# Mutating an antibody against a Streptosporangium XRE-family regulator

This site asks a binder to solve two chemical problems at once. Its helices carry hydrophobic side chains, which favor burial, close to acidic and basic ones, which are costly to take out of water without a polar partner. The target is a Streptosporangium transcriptional regulator with an XRE-family helix-turn-helix domain, and the binder is an antibody Fv.

Target sequence: MRDITRARQQMGARLKELRLDAKMTGRQLAARYGWQASKVSKLENGRQTPSADDIRSWCDAVQDYSG

Starting antibody: VH: QVQLQESGPGLVKPSETLSLTCTVSGGSSISSGYWLGWIRQPPGKGLEWIGSIIVGVNTAYNPSLKSRVTISVDTSKNQFSLKMNSMTAADTAVYYCARKNTRPVYIGGRPRPGGIEYWGQGTLVTVSS VL: QSALTQPPSVSGAPGQRVAISCTGSSAIIGDFFLVHWYQQLPRTAPKLLIYGNDDRASGVPDRFSGSQSGTSASLVITGLQPEDEADYFCQSYDISLKAPVFGTGTKVTVL

Here is the predicted structure of the unmutated complex.
Amino acid sequence: MRDITRARQQMGARLKELRLDAKMTGRQLAARYGWQASKVSKLENGRQTPSADDIRSWCDAVQDYSG
Amino acid sequence: QVQLQESGPGLVKPSETLSLTCTVSGGSSISSGYWLGWIRQPPGKGLEWIGSIIVGVNTAYNPSLKSRVTISVDTSKNQFSLKMNSMTAADTAVYYCARKNTRPVYIGGRPRPGGIEYWGQGTLVTVSS
Amino acid sequence: QSALTQPPSVSGAPGQRVAISCTGSSAIIGDFFLVHWYQQLPRTAPKLLIYGNDDRASGVPDRFSGSQSGTSASLVITGLQPEDEADYFCQSYDISLKAPVFGTGTKVTVL
Repeated sequence: MRDITRARQQMGARLKELRLDAKMTGRQLAARYGWQASKVSKLENGRQTPSADDIRSWCDAVQDYSG
Repeated sequence: QVQLQESGPGLVKPSETLSLTCTVSGGSSISSGYWLGWIRQPPGKGLEWIGSIIVGVNTAYNPSLKSRVTISVDTSKNQFSLKMNSMTAADTAVYYCARKNTRPVYIGGRPRPGGIEYWGQGTLVTVSS
Repeated sequence: QSALTQPPSVSGAPGQRVAISCTGSSAIIGDFFLVHWYQQLPRTAPKLLIYGNDDRASGVPDRFSGSQSGTSASLVITGLQPEDEADYFCQSYDISLKAPVFGTGTKVTVL
């Protein structure tokens, strides 16, 4: 439980940094994939584990918005 | 069928400004959330991203070129443009405009990342006295 | 310099298999390493071949495949044909530059 929670939180913080560096709002990211508004915050805060598809989608969006 | 076509001068004098325009035809408006980019390739060499725009969202530039590059959009003509100041011989290259769809592609119900699917034919810009 | 290194050239006879590596630095996100591949025929624009590491673009035959492991990606061409003679570029995202980056390019020669 504790180790999983810390791993989720570390992954979530890294995902958030990527989004912020790309100047992409959580709302923009959620809208791109039809996600519920809370999904982005849950992933970033480590309250939800991202799927492989979530990670690939996140990277694709960040790349588009960064250049 | 979506087509991109670059237009502009093929010869530019040193210190002058390059202006190129990309006309997008055969598809949705360029303001529909597409990634629109400029990429160049010096003869016999690799590809370099110059900058890109998602209309109404973000404009980004290669940090090494940022001080002299501007990308602009004319949605009424479905065009986007590159302006690059202070051209030198090192800027001689083929210049491409390109478009990436930023809406997800779904295969088997799963969202897949996209790549730069549409490229113009490219235009050679030579910087010479 | 490019953060994505490819061999300058590879060659094969018709029908053979060739593989092209694309190796990133630690500045590229290993867990988030998304690689796209482009084919550039002589004097033409790049054409999207593989996107998202392993998905083929529309109209690309099954003999082209992509994969990714760690900080390295690979494009494999099986059943090599004369029309595959081209330059091939990988493309990813460099976190430290906050920019898309292209690999150094690989010329495929069909013997």

Every structure and binding outcome here is computed, and none is measured. Numbering runs sequentially along each chain, not by an antibody scheme.

At the start, light-chain F32 lies against target M11, R14, L15, L18, I55 and C59, while heavy-chain K100 forms salt bridges with target D60 and D64. Each step mutates the incumbent, the best design so far. Mutations arrive together, so their individual roles can only be inferred.

## Step 1: heavy-chain P104S and P111D

Predicted binding is weaker than for the starting design. In CDR-H3, both prolines rest on target Y33, and heavy-chain P104 also meets target R32. The serine only grazes that arginine, the aspartate finds no steady partner, and the antibody shifts. These polar replacements probably cover the aromatic ring less well.

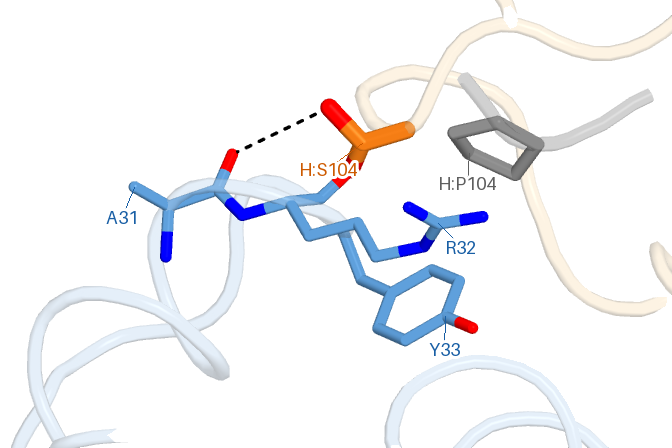
Heavy-chain P104S near target A31, R32 and Y33, with the old side chain gray, the new one orange and target residues blue. These views use one predicted model apiece and draw its polar contacts as dashes; the text counts only contacts that most of the models share.

## Step 2: heavy-chain K100R and P104L

This pair scores far below the incumbent. The lysine's two salt bridges and the proline's packing are both at stake. Bulkier residues may fit poorly, but the model yields no reliable complex to inspect.

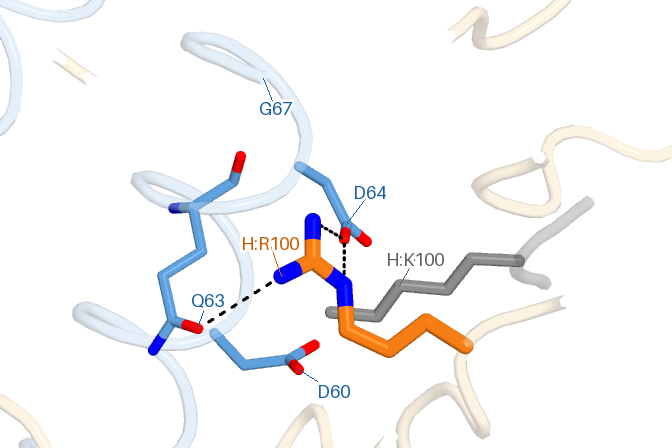
Heavy-chain K100R near target D60, Q63 and D64.

## Step 3: heavy-chain I54V and V57L

The predicted effect is negative. These CDR-H2 positions still meet target D64 and Y65, respectively, but heavy-chain W35 loses its packing and hydrogen bond with target G67. Even conservative changes of shape may unsettle a neighbor.

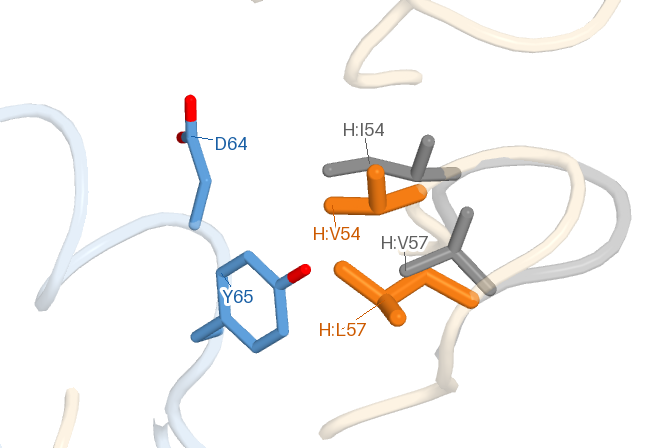
Heavy-chain I54V and V57L near target D64 and Y65, with the old binder overlaid on the new pose.

## Step 4: heavy-chain N58I and P113W, light-chain F32I and L34K

The variant is expected to be a much weaker binder, and it cannot be placed with confidence. It removes the light-chain F32 ring and puts a charge where light-chain L34 lies against target R56, C59 and D60. It also replaces heavy-chain N58, which hydrogen-bonds to the target Y65 backbone, and enlarges heavy-chain P113 beside target R56 and D60. Any of these could matter.

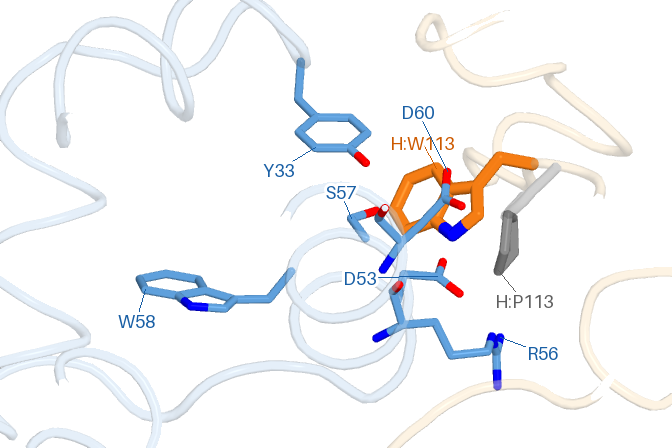
Heavy-chain P113W, overlaid on the earlier pose, near target R56, S57 and D60.

## Step 5: heavy-chain S52N, light-chain Y93T

This combination is computed to be strongly unfavorable, leaving no trustworthy pose. In the incumbent, heavy-chain S52 merely brushes target G67, whereas light-chain Y93 covers target Q63 and S66 and hydrogen-bonds to the latter. Threonine may be too short to provide that cover.

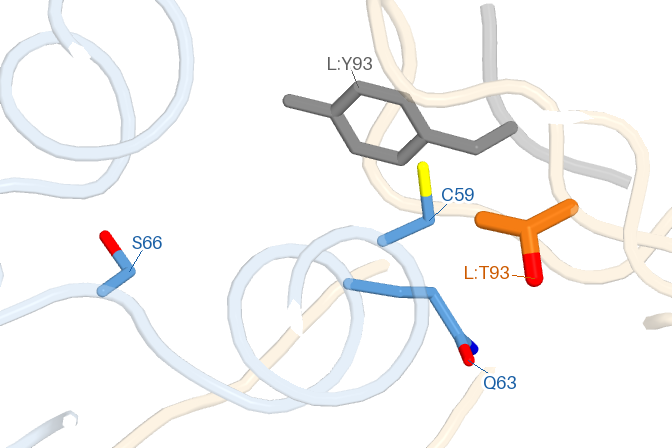
Light-chain Y93T near target C59, Q63 and S66.

## Step 6: heavy-chain W35G and N58Q

Predicted binding is much weaker, and the antibody's placement becomes uncertain. Glycine deletes the indole that sits on target D64 and G67, plausibly leaving a gap. Glutamine lengthens the side chain that bonds to the target Y65 backbone.

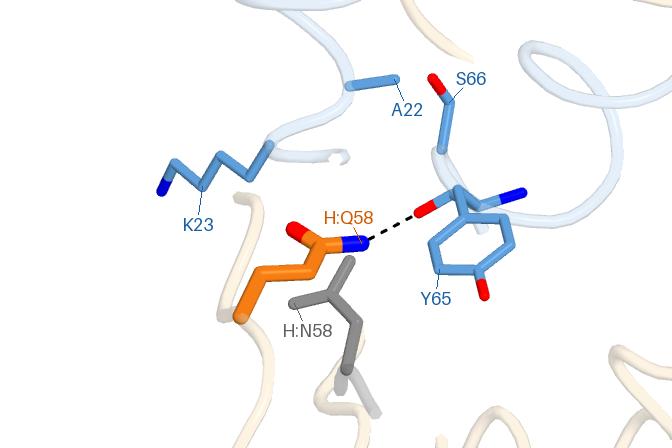
Heavy-chain N58Q near target Y65 and S66.

## Step 7: heavy-chain T102E, light-chain G30W, L34Q and K98T

Together these score far below the incumbent, without a dependable pose. Heavy-chain T102 sits against target D64, which might repel a glutamate. The light chain gives up leucine packing and a lysine beside target D21, and adds bulk where glycine has no steady contact.

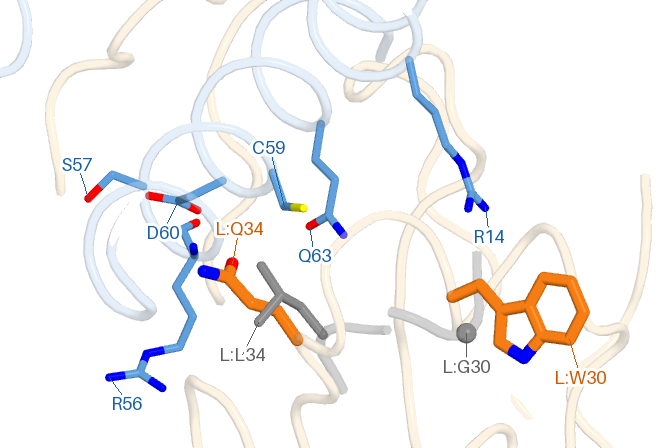
Light-chain L34Q and G30W, overlaid on the earlier pose, near target R14, R56, C59 and D60.

## Step 8: heavy-chain T102P, light-chain P100K

The predicted effect is positive, and this variant becomes the incumbent. Light-chain position 100 trades packing on target G67 for a hydrogen bond to the target Q63 backbone, which a long, flexible lysine can reach. Heavy-chain P102 loses threonine's contacts with target R32 and D64, and heavy-chain K100 loses its bridge to target D60. The new bond and fresh packing on target Y65 and S66 may outweigh those losses.

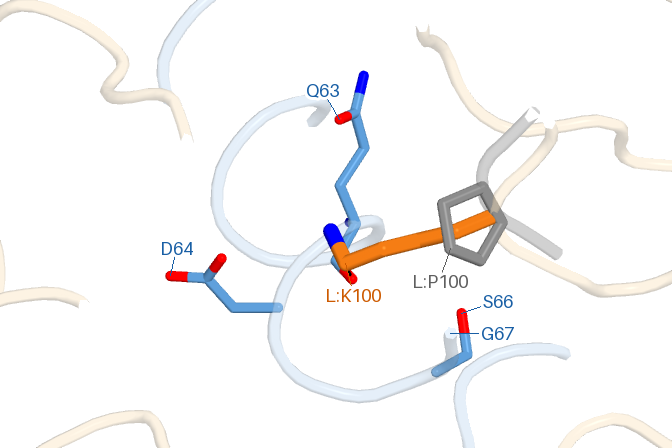
Light-chain P100K near target Q63, D64, S66 and G67.

## Step 9: heavy-chain P102Y and G114S

Predicted binding is stronger, so both mutations are kept. Where proline has no steady contact, tyrosine restores the backbone hydrogen bond to target R32 and lies against target R32 and D64. An aromatic ring suits arginine's flat charged group, which may explain the gain. The serine only skims target D60, losing glycine's backbone hydrogen bond.

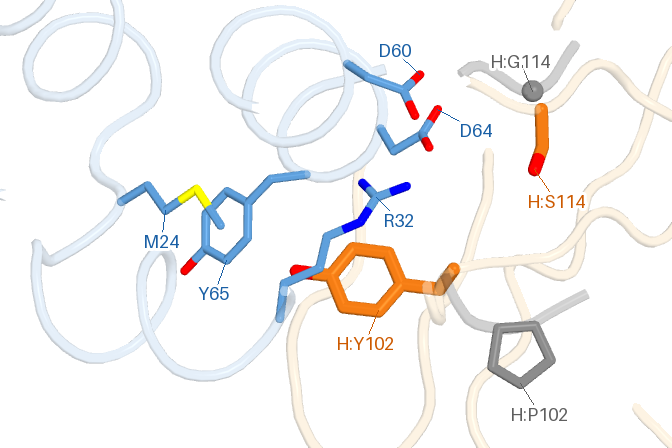
Heavy-chain P102Y and G114S near target R32, D60 and D64.

## Step 10: heavy-chain P113R, light-chain Y93G

This design is expected to be a far weaker binder. Arginine keeps proline's contact with target D60 and hydrogen-bonds to target S57, but brings positive charge close to target R56. Glycine surrenders nearly all of tyrosine's contact with target Q63, S66 and G67. Repulsion and lost packing could both contribute.

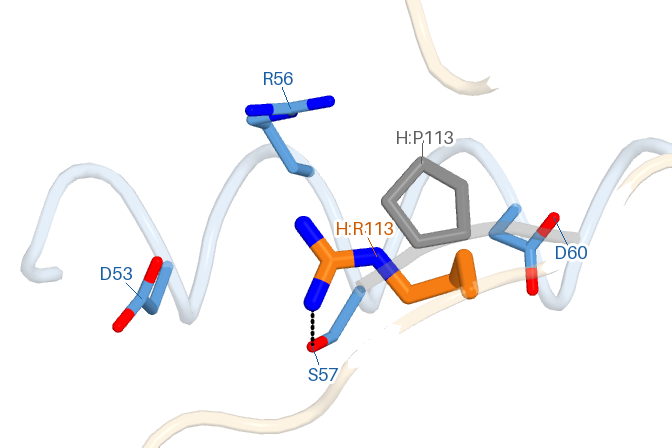
Heavy-chain P113R near target R56, S57 and D60.

## Step 11: heavy-chain Y102Q, light-chain Y93D

Replacing these tyrosines is computed to be highly unfavorable. Glutamine lets go of target R32 and D64, and aspartate retains only target Q63. The pose moves and light-chain F32 leaves target M11, suggesting that local losses spread across the interface.

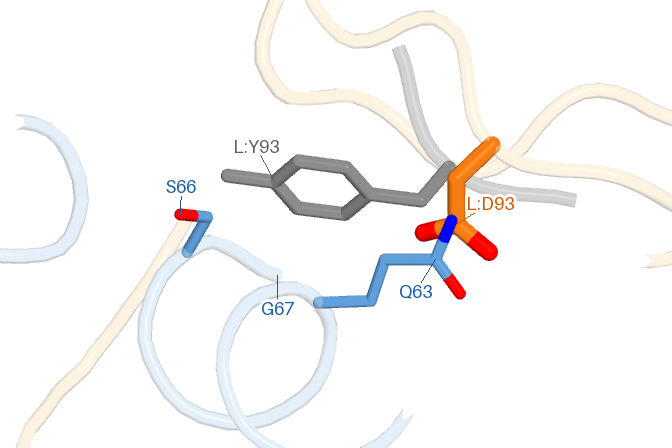
Light-chain Y93D near target Q63, S66 and G67.

## Step 12: heavy-chain R110G, light-chain K98Y

The result scores far below the incumbent. Two salt bridges disappear: the arginine's with target D53 and the lysine's with target D21. Tyrosine still touches target D21, but neutral packing may be a poor substitute for charge pairing.

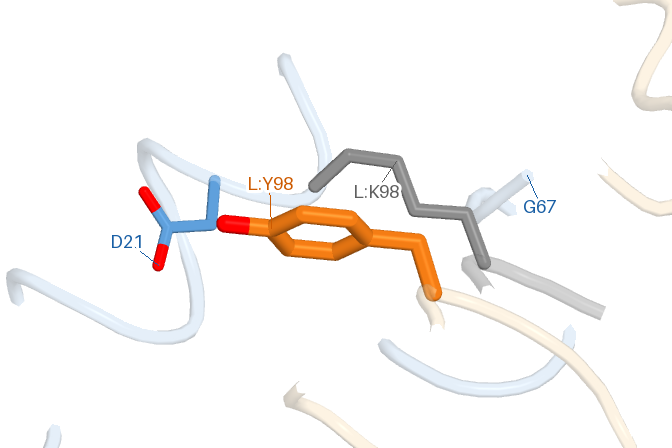
Light-chain K98Y near target D21 and G67.

## Step 13: heavy-chain K100R, light-chain L34A

Here predicted binding is weaker. Arginine preserves the salt bridge to target D64, while alanine loses leucine's packing on target R56 and D60, and the antibody shifts. The contacts point toward the missing leucine, although arginine may share the blame.

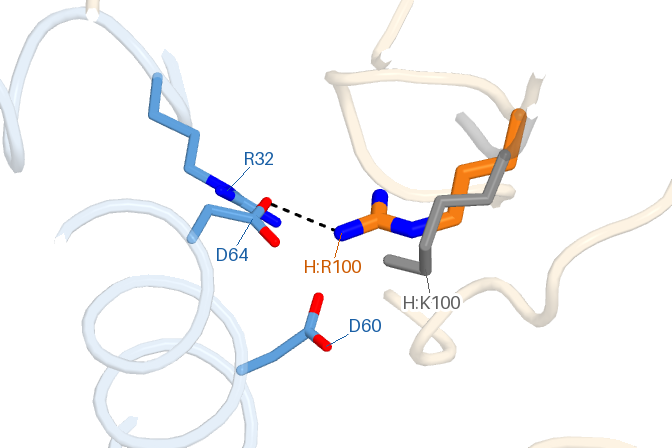
Heavy-chain K100R near target R32, D60 and D64.

## Step 14: heavy-chain Y34T, N101D and P111T, light-chain Y93L

This set scores above the incumbent, and all four mutations carry forward. Light-chain L93 keeps packing on target Q63 and S66 without tyrosine's hydrogen bond, suggesting that nonpolar bulk matters more than the hydroxyl. Heavy-chain T111 meets target Y33, whereas the incumbent's proline meets target D53. Heavy-chain T34 and D101 make no steady contact, so any role of theirs is unexplained. Elsewhere, light-chain H36 gains a hydrogen bond to target D60.

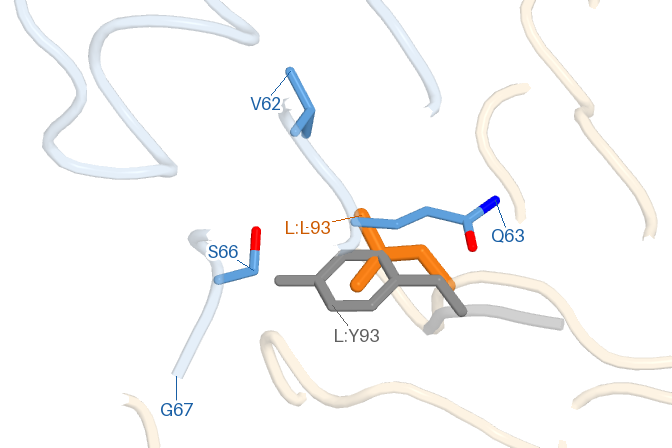
Light-chain Y93L near target V62, Q63 and S66.

## Step 15: heavy-chain S114R, light-chain D31V

The predicted effect is strongly negative. In this incumbent, heavy-chain S114 makes a backbone hydrogen bond to target D60, which arginine loses. Light-chain position 31 swaps a faint contact with target R14 for faint ones with target M11 and I55. Other contacts with target Y65 and G67 rearrange, leaving no clear single cause.

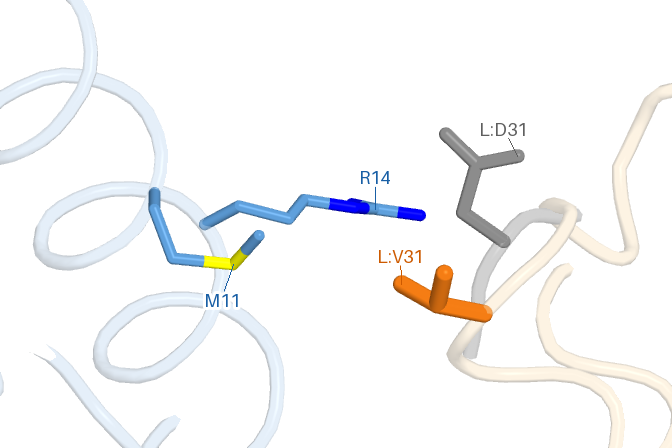
Light-chain D31V near target M11 and R14.

## Step 16: heavy-chain N58T and P104G

Predicted binding is far weaker. Threonine maintains packing on target Y65, but glycine abandons proline's contacts with target Y33 and G34, and hydrogen bonds to target D60 vanish elsewhere. Without the proline ring, CDR-H3 may hold its shape less well.

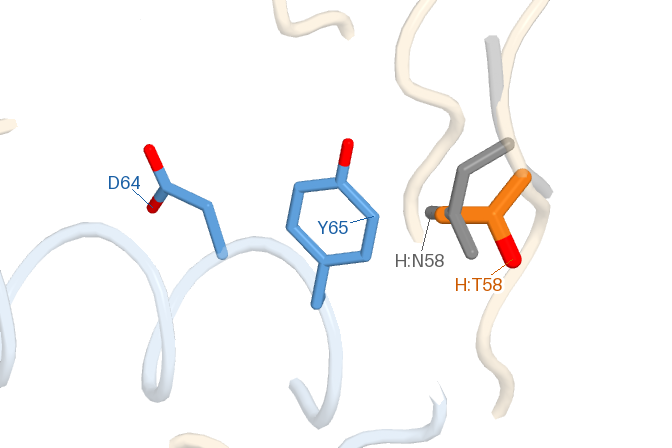
Heavy-chain N58T near target D64 and Y65.

## The resulting design

The best design comes from step 14 and is expected to be a much stronger binder than the start. It carries heavy-chain Y34T, N101D, T102Y, P111T and G114S with light-chain Y93L and P100K, and its interface is confidently modelled.

Final antibody: VH: QVQLQESGPGLVKPSETLSLTCTVSGGSSISSGTWLGWIRQPPGKGLEWIGSIIVGVNTAYNPSLKSRVTISVDTSKNQFSLKMNSMTAADTAVYYCARKDYRPVYIGGRTRPSGIEYWGQGTLVTVSS VL: QSALTQPPSVSGAPGQRVAISCTGSSAIIGDFFLVHWYQQLPRTAPKLLIYGNDDRASGVPDRFSGSQSGTSASLVITGLQPEDEADYFCQSLDISLKAKVFGTGTKVTVL

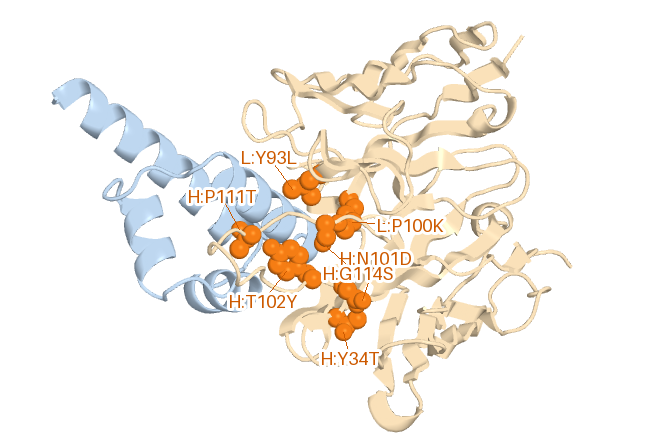
The final complex, with the target pale blue, the binder pale orange and side chains that differ from the start as orange spheres.

## What this target wants

The predictions favor nonpolar cover from the light chain: aromatic F32 on the target's hydrophobic patch, L34 across target R56, C59 and D60, and leucine or tyrosine at position 93 over target Q63 and S66. On the heavy chain, they favor aromatic Y102 against target R32, rigid P104 against target Y33, and hydrophobic W35, I54 and V57 around target D64 and Y65. Lysines answer the acids, with heavy-chain K100 pairing with target D60 and D64, and light-chain K100 with target D64.

Although no mutation is tested alone, the predictions argue against small or polar residues at light-chain positions 34 and 93, bulky or positive ones at heavy-chain position 113, and replacing heavy-chain N58, K100 or P104, or light-chain K98.